Designing a minibinder for the Metanogen output domain-containing protein of Thermofilum pendens

Target sequence, possibly a single domain: MNASFLGSLLKVLYNRLTLTKGQIALASRLLASEVFGPAPESKLTVIDAASKALSYLGLRAEVSIEKGVLTVSLPCPATECVLREICPVPYFVAASVDLLSGVKCYPVQGGNGTVVSLSDGKCTFKLRVYEV

Starting binder sequence: NSMTKDELAKKARKLWPKFKELYEEENGEENEESIKNSFLVFLYLYAAIMGVKDLTEESLEKIVDEIV

Folding the sequences together gives this model.
Amino acid sequence: MNASFLGSLLKVLYNRLTLTKGQIALASRLLASEVFGPAPESKLTVIDAASKALSYLGLRAEVSIEKGVLTVSLPCPATECVLREICPVPYFVAASVDLLSGVKCYPVQGGNGTVVSLSDGKCTFKLRVYEV
Amino acid sequence: NSMTKDELAKKARKLWPKFKELYEEENGEENEESIKNSFLVFLYLYAAIMGVKDLTEESLEKIVDEIV
Repeated sequence: MNASFLGSLLKVLYNRLTLTKGQIALASRLLASEVFGPAPESKLTVIDAASKALSYLGLRAEVSIEKGVLTVSLPCPATECVLREICPVPYFVAASVDLLSGVKCYPVQGGNGTVVSLSDGKCTFKLRVYEV
Repeated sequence: NSMTKDELAKKARKLWPKFKELYEEENGEENEESIKNSFLVFLYLYAAIMGVKDLTEESLEKIVDEIV
């Protein structure tokens, strides 16, 4: 996956279209279903599901969970992140975790509705995990 | 995981009914432009993951326009 090309095209679509988090979330649910197929009989853990989704995207990330929050940190491929509010990665990972582990989770929004923070060349996002 | 633009267009045509159903279930049937834009986002993400080469905004929009 060419992350620079991916970011450039989505930036163009973002600038020309009014994109919403709902559109990204819906797309991500359908995408996870197309990628992974039906929910497995043997459910993965949240960590393993998130890791599988990130691995499918070709992203090398640090993944941890504490107090119901899954934190993902990876080197940011984009030098300028205009996608902090609508980055598809947190939504795809959340949809994949839901599908593969059966555990609902949702991107945590920061100030101004951002779902990704960029610091020291790393992209970090968090998912709130709702155990059933 | 490499897919041609023609293969993407064929897959998109098969996926459109499922996407429309999911969209309307969550958002109601109101805004044709909003559904179209949402499907564009889906196809963009799908194409990126499937490794479609030489995809442009224009060619992606053309695919969606022919389906929606």

All structures and binding effects described here are predicted by computation; none has been measured in a laboratory.

What happens when the starting binder receives Leu45His in helix 2 and Leu55Val in a loop?

Prediction: The design ranks lower. Leu45 originally rests against the target's Pro88, while Leu55 only grazes its Phe5. The variant cannot be placed reliably on the target. Polar histidine may suit a nonpolar site poorly, though either substitution could be responsible.

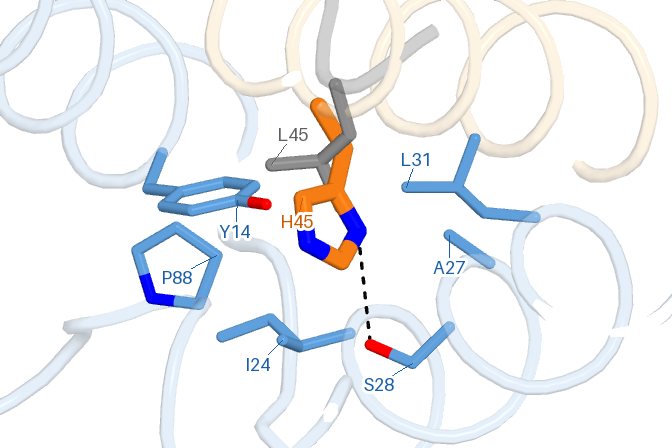
Leu45His near the target's Ile24, Leu31 and Pro88, with the old side chain gray, the new one orange and target residues blue. The close-ups each come from a single predicted structure, whose polar contacts are dashed; a bond that most other predictions lack is treated as absent in the text.

How does the starting binder respond to Tyr44Asp alone, in helix 2?

Prediction: The modelled interface deteriorates. Tyr44 lies against the target's Leu6, Leu9, Leu10 and Leu13 and hydrogen-bonds to the backbone of Leu6 and Leu10. With aspartate, no dependable binding arrangement emerges, probably because burying a charge among leucines is costly.

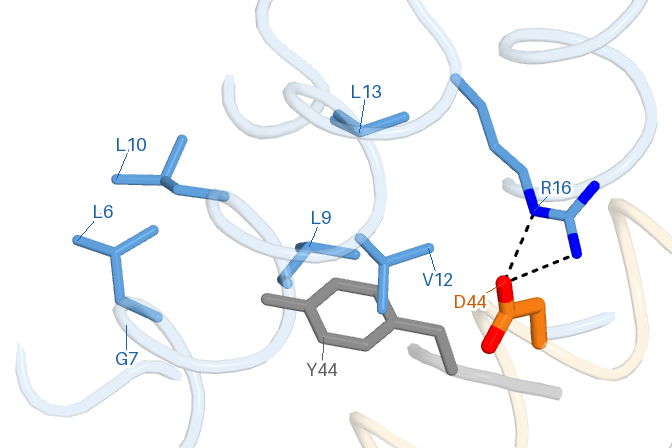
Tyr44Asp beside target residues Leu6, Leu9, Leu10 and Leu13.

What about Ser38Gln with Ile49Leu, both in helix 2?

Prediction: This pair ranks far below the starting binder. Ser38 only brushes the target's Gln23, whereas Ile49 nestles against its Leu31, Tyr56 and Leu57. Leucine is similarly hydrophobic but branches differently, and glutamine needs more room than serine. Either might disturb the fit, but the variant's position is too uncertain to tell.

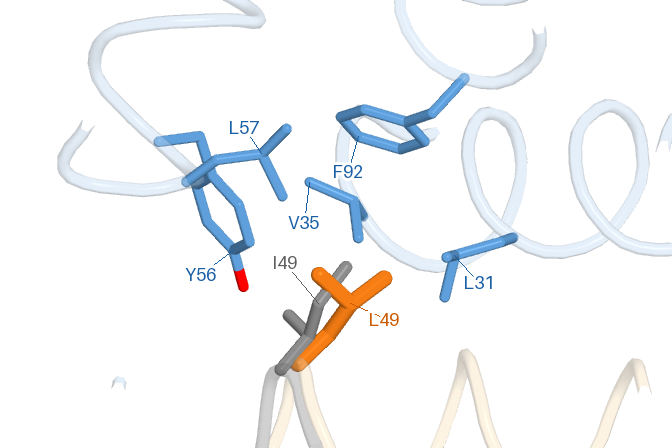
Ile49Leu, overlaid on the earlier pose, near the target's Leu31, Tyr56 and Leu57.

How do Tyr23Ile, Val41Leu, Met50Leu and Leu55Val fare together?

Prediction: The design underperforms by a wide margin in silico. Of the original residues, only Tyr23 in helix 1 makes firm contact, with the target's Leu26; the others skim the surface. The variant has no trustworthy placement, and the old contacts do not reveal why.

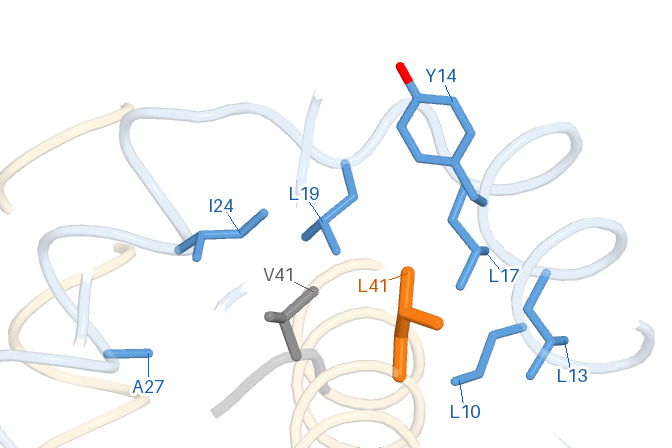
Val41Leu near target residues Leu19, Ile24 and Ala27.

What follows from Leu45Met in helix 2 and Glu58Asp in helix 3?

Prediction: The modelled interaction gets stronger, and this design becomes the current lead. Met45 keeps leucine's contact with the target's Pro88 and also reaches its Leu6, Ile24, Ala27 and Leu31. Residue 58 has no lasting target contact before or after. A long, flexible side chain filling a hydrophobic pocket is the likelier explanation, although methionine is not tested alone.

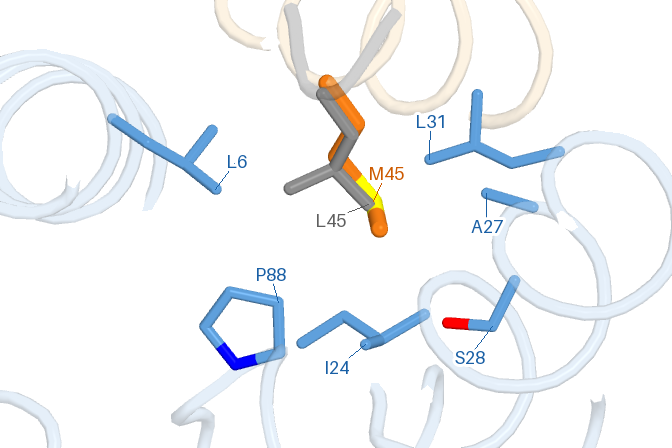
Leu45Met among the target's Leu6, Ile24, Ala27, Leu31 and Pro88.

Suppose the current lead takes Ser38Asn, Tyr44Val and Ile49Ala in helix 2, plus Lys53Glu in a loop?

Prediction: The ranking is essentially unchanged, so the current lead stays. Asn38 retains the hydrogen bond that serine now makes to the target's Gln23 and adds packing there. Val44 meets the target's Leu10 as well as Leu9 and Leu13. Ala49 keeps the target's Leu31 but gives up Met1, Tyr56 and Leu57, and residue 53 remains clear of the interface. Gains and losses may cancel.

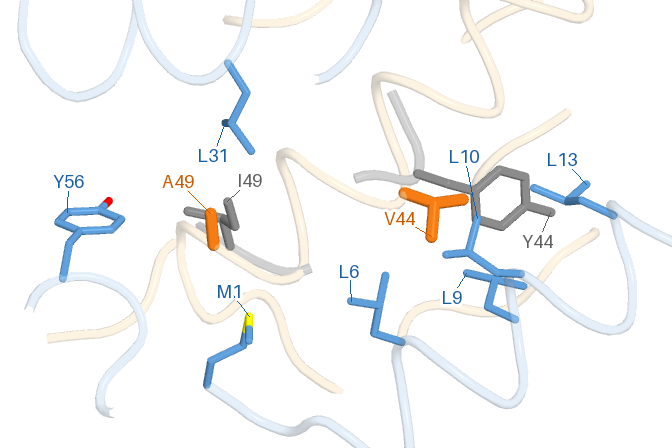
Ile49Ala and Tyr44Val with the target's Leu9, Leu10, Leu13, Leu31 and Tyr56.

What is the effect of Tyr23Trp in helix 1 with Ser38Ala, Phe42Asn and Ala48Gly in helix 2?

Prediction: The modelled interface deteriorates sharply, leaving no credible pose. In the current lead, Phe42 covers the target's Ala27, Leu30 and Leu31, a nonpolar patch that small, polar asparagine should suit poorly. Alanine also cannot make serine's hydrogen bond, and glycine tends to loosen helices, so several causes are plausible.

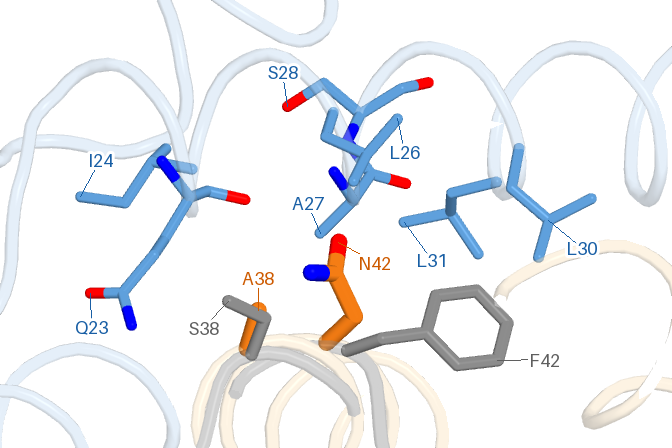
Phe42Asn and Ser38Ala, overlaid on the earlier pose, near the target's Gln23, Ala27, Leu30 and Leu31.

And Lys18His in helix 1 with Leu40Ile, Tyr44Glu and Ala48Pro in helix 2?

Prediction: The combination is expected to reduce affinity greatly. No reliable complex is modelled. Histidine replaces a lysine paired with the target's Glu34, and glutamate brings charge to a position facing its Leu9 and Leu13. Proline may distort the helix where Ala48 meets the target's Phe5 and Leu6.

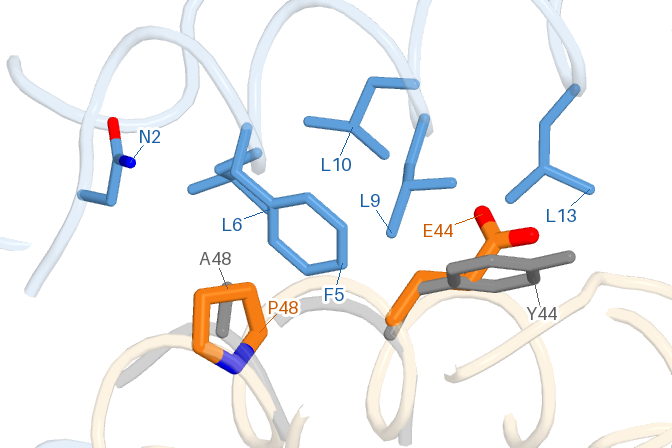
Ala48Pro and Tyr44Glu, overlaid on the earlier pose, near the target's Phe5, Leu6, Leu9 and Leu13.

What do Phe42Trp and Ile49Phe, both in helix 2, do to the current lead?

Prediction: The design ranks much lower. Both original residues already touch the target's Leu31, and the variant's placement is uncertain. Larger rigid rings may overcrowd this shared surface despite being hydrophobic.

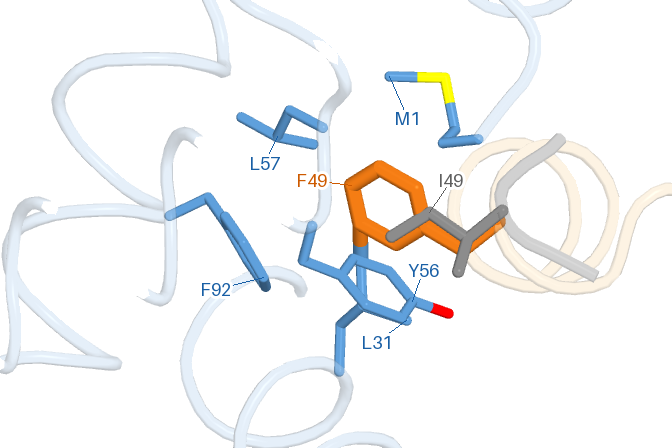
Ile49Phe near the target's Met1, Leu31, Tyr56 and Leu57.

Where do Phe19Leu and Glu26Arg in helix 1, with Tyr44Phe and Met45Pro in helix 2, leave the binder?

Prediction: It falls far behind the current lead in silico, with no convincing pose. Arginine puts a positive charge where Glu26 pairs with the target's Arg29. Proline removes methionine's reach into the pocket and may bend helix 2. These liabilities leave the other substitutions impossible to judge.

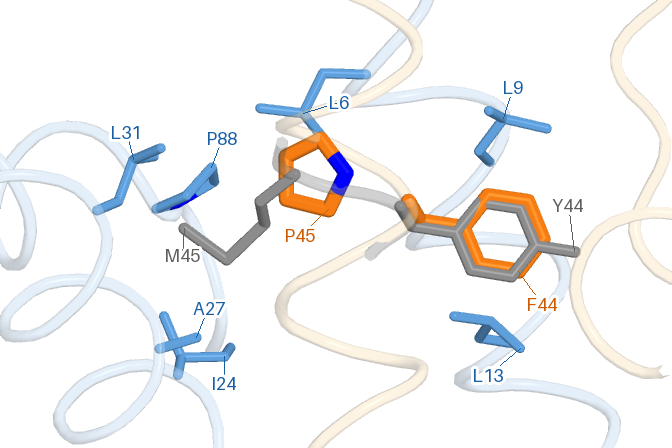
Met45Pro and Tyr44Phe, overlaid on the earlier pose, near the target's Leu9, Leu13, Leu31 and Pro88.

Does Glu26Asp alone, in helix 1, make a difference?

Prediction: It is expected to enhance affinity, and this design becomes the current lead. Both acids form a salt bridge with the target's Arg29, so the contacts do not explain the gain. The shorter aspartate may give up less freedom of movement on pairing.

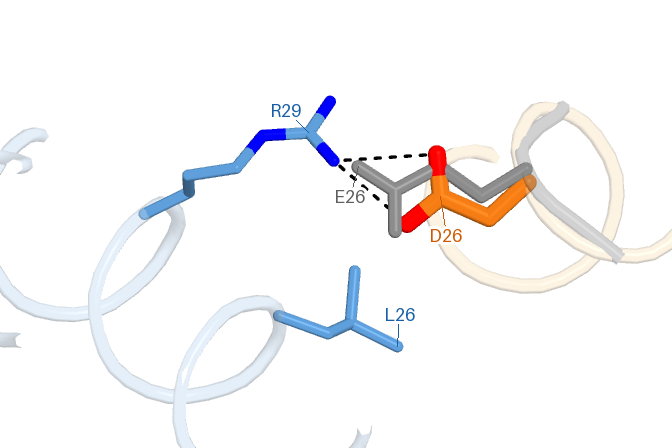
Glu26Asp beside the target's Leu26 and Arg29.

What comes of Leu15Lys, Lys18Arg and Glu25Trp in helix 1, together with Ala48Ile in helix 2?

Prediction: The modelled interaction gets much weaker. Lys15 adds a salt bridge to the target's Glu34, and residue 48 shifts from the target's Phe5 to Leu6. However, Arg18 loses lysine's contact with the target's Leu30, Trp25 finds no steady partner, and the binder's Phe19 and Leu22 slip off the target's Leu26. The lost packing along helix 1 may outweigh the new charge pair.

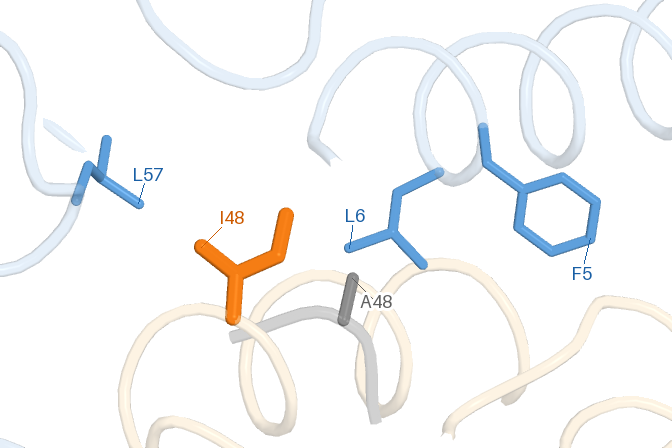
Ala48Ile near the target's Phe5, Leu6 and Leu57.

How does the current lead handle Tyr23Val, Asn37Asp, Leu55Ala and Glu57Arg?

Prediction: The result ranks far lower. In helix 3, Arg57 replaces a salt bridge to the target's Arg16 with a close, probably repulsive, meeting of positive charges. Val23 scarcely reaches the target's Leu26, Asp37 loses asparagine's contact with its Leu17, and the binder's Ser38 drops its hydrogen bond. New packing elsewhere apparently fails to compensate.

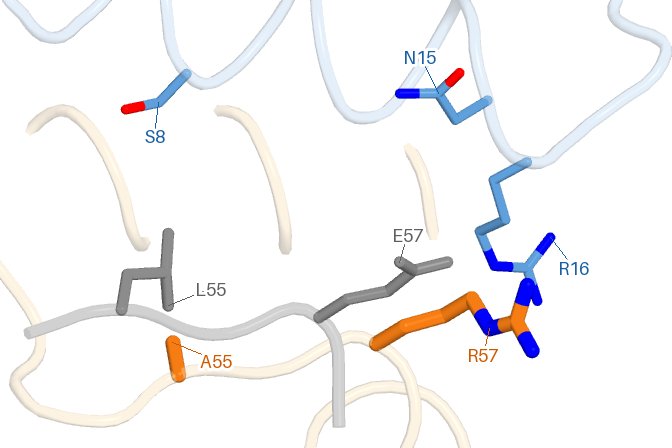
Glu57Arg and Leu55Ala with the target's Ser8, Asn15 and Arg16.

What happens with Lys14Glu in helix 1, Ser38Asn and Tyr44Val in helix 2, and Glu57Val in helix 3?

Prediction: The modelled interface improves, making this the current lead. Val44 touches the target's Leu9, Leu10 and Leu13, where tyrosine in the preceding lead touches only Leu9. Val57 trades its predecessor's salt bridge for packing against the target's Leu9, Val12 and Leu13, while the binder's Asp58 takes over the pairing with Arg16. Asn38 packs against the target's Gln23 and hydrogen-bonds to its backbone; residue 14 stays out of contact.

Ser38Asn and Tyr44Val also appear in the earlier design that left the ranking unchanged. Val57, or keeping Ile49, could account for the difference, but neither is isolated.

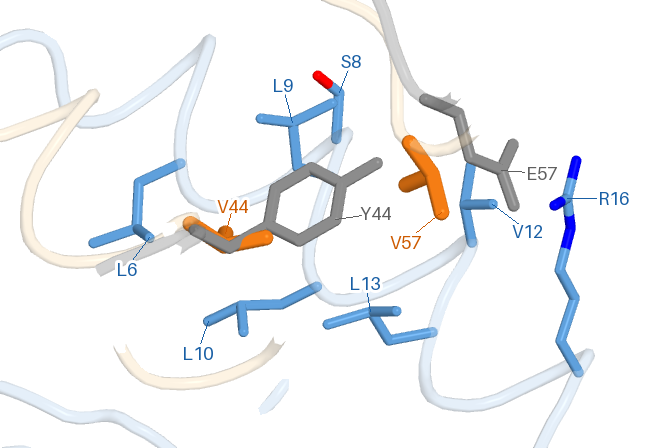
Tyr44Val and Glu57Val near the target's Leu9, Leu10, Val12, Leu13 and Arg16.

What about Met45Gln in helix 2 with Val52Tyr in a loop?

Prediction: The pair is expected to reduce affinity substantially. Met45 fits against the target's Ile24, Ala27, Ser28, Leu31 and Pro88, which glutamine only grazes, and the binder's Asn38 loses its hydrogen bond. Residue 52 merely brushes the target's Phe5 either way. Glutamine is about as long as methionine, which suggests that the pocket needs nonpolar character as well as reach.

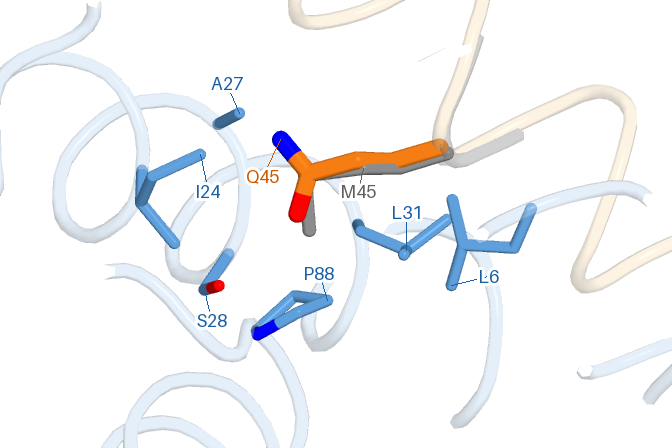
Met45Gln among the target's Ile24, Ala27, Ser28, Leu31 and Pro88.

How do Phe19Leu, Glu25Val, Leu40Lys and Leu55Ile compare with the current lead?

Prediction: They underperform heavily in silico. Leu19 keeps the target's Leu30 but loses Leu26, and Lys40 brings a charge beside its Leu13. The binder's Val41, Val44 and Met45 also shed contacts. Ile55 gains packing against the target's Phe5, apparently too little to offset the losses.

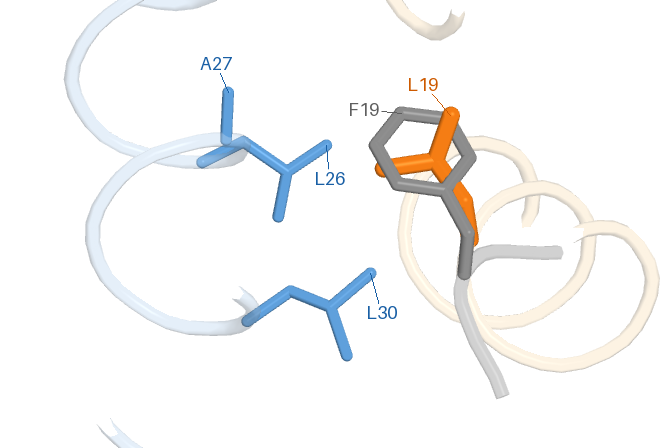
Phe19Leu near the target's Leu26, Ala27 and Leu30.

The best design overall carries Lys14Glu, Glu26Asp, Ser38Asn, Tyr44Val, Leu45Met, Glu57Val and Glu58Asp. It ranks far above the starting binder, and its interface is predicted with confidence.

Final binder sequence: NSMTKDELAKKARELWPKFKELYEEDNGEENEESIKNNFLVFLVMYAAIMGVKDLTVDSLEKIVDEIV

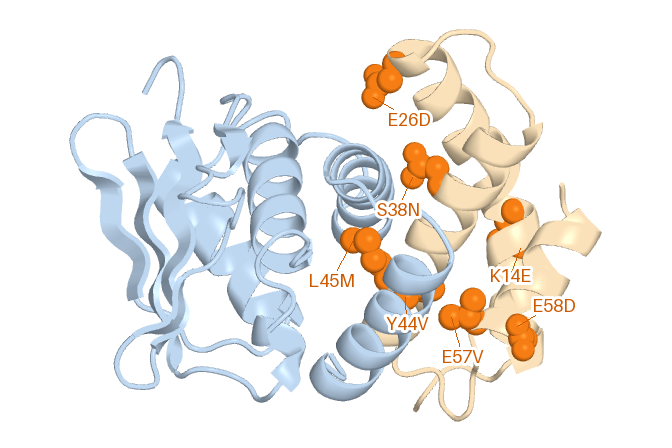
The final complex, with the target pale blue, the binder pale orange and side chains that differ from the start shown as orange spheres.

What, then, does this target want? The predictions favor a hydrophobic core on the binder's helix 2: flexible methionine at 45 for the pocket around the target's Ile24, Leu31 and Pro88, with Phe42 and Ile49 flanking Leu31. Compact valines at binder positions 44 and 57 suit the target's Leu9 and Leu13, while the binder's Phe19 and Tyr23 cover its Leu26.

Around the rim, the predictions favor Asp26 opposite the target's Arg29, Asp58 and Glu61 opposite its Arg16, Lys11 and Lys18 opposite its Glu34, and a small hydrogen-bonding residue at 38 for its Gln23. They disfavor negative charge at binder position 44, polar residues at 42 or 45, larger rings at 42 and 49, proline within helix 2, and positive charge facing the target's arginines. Most of these preferences come from combined substitutions; only Tyr44Asp and Glu26Asp are tested alone.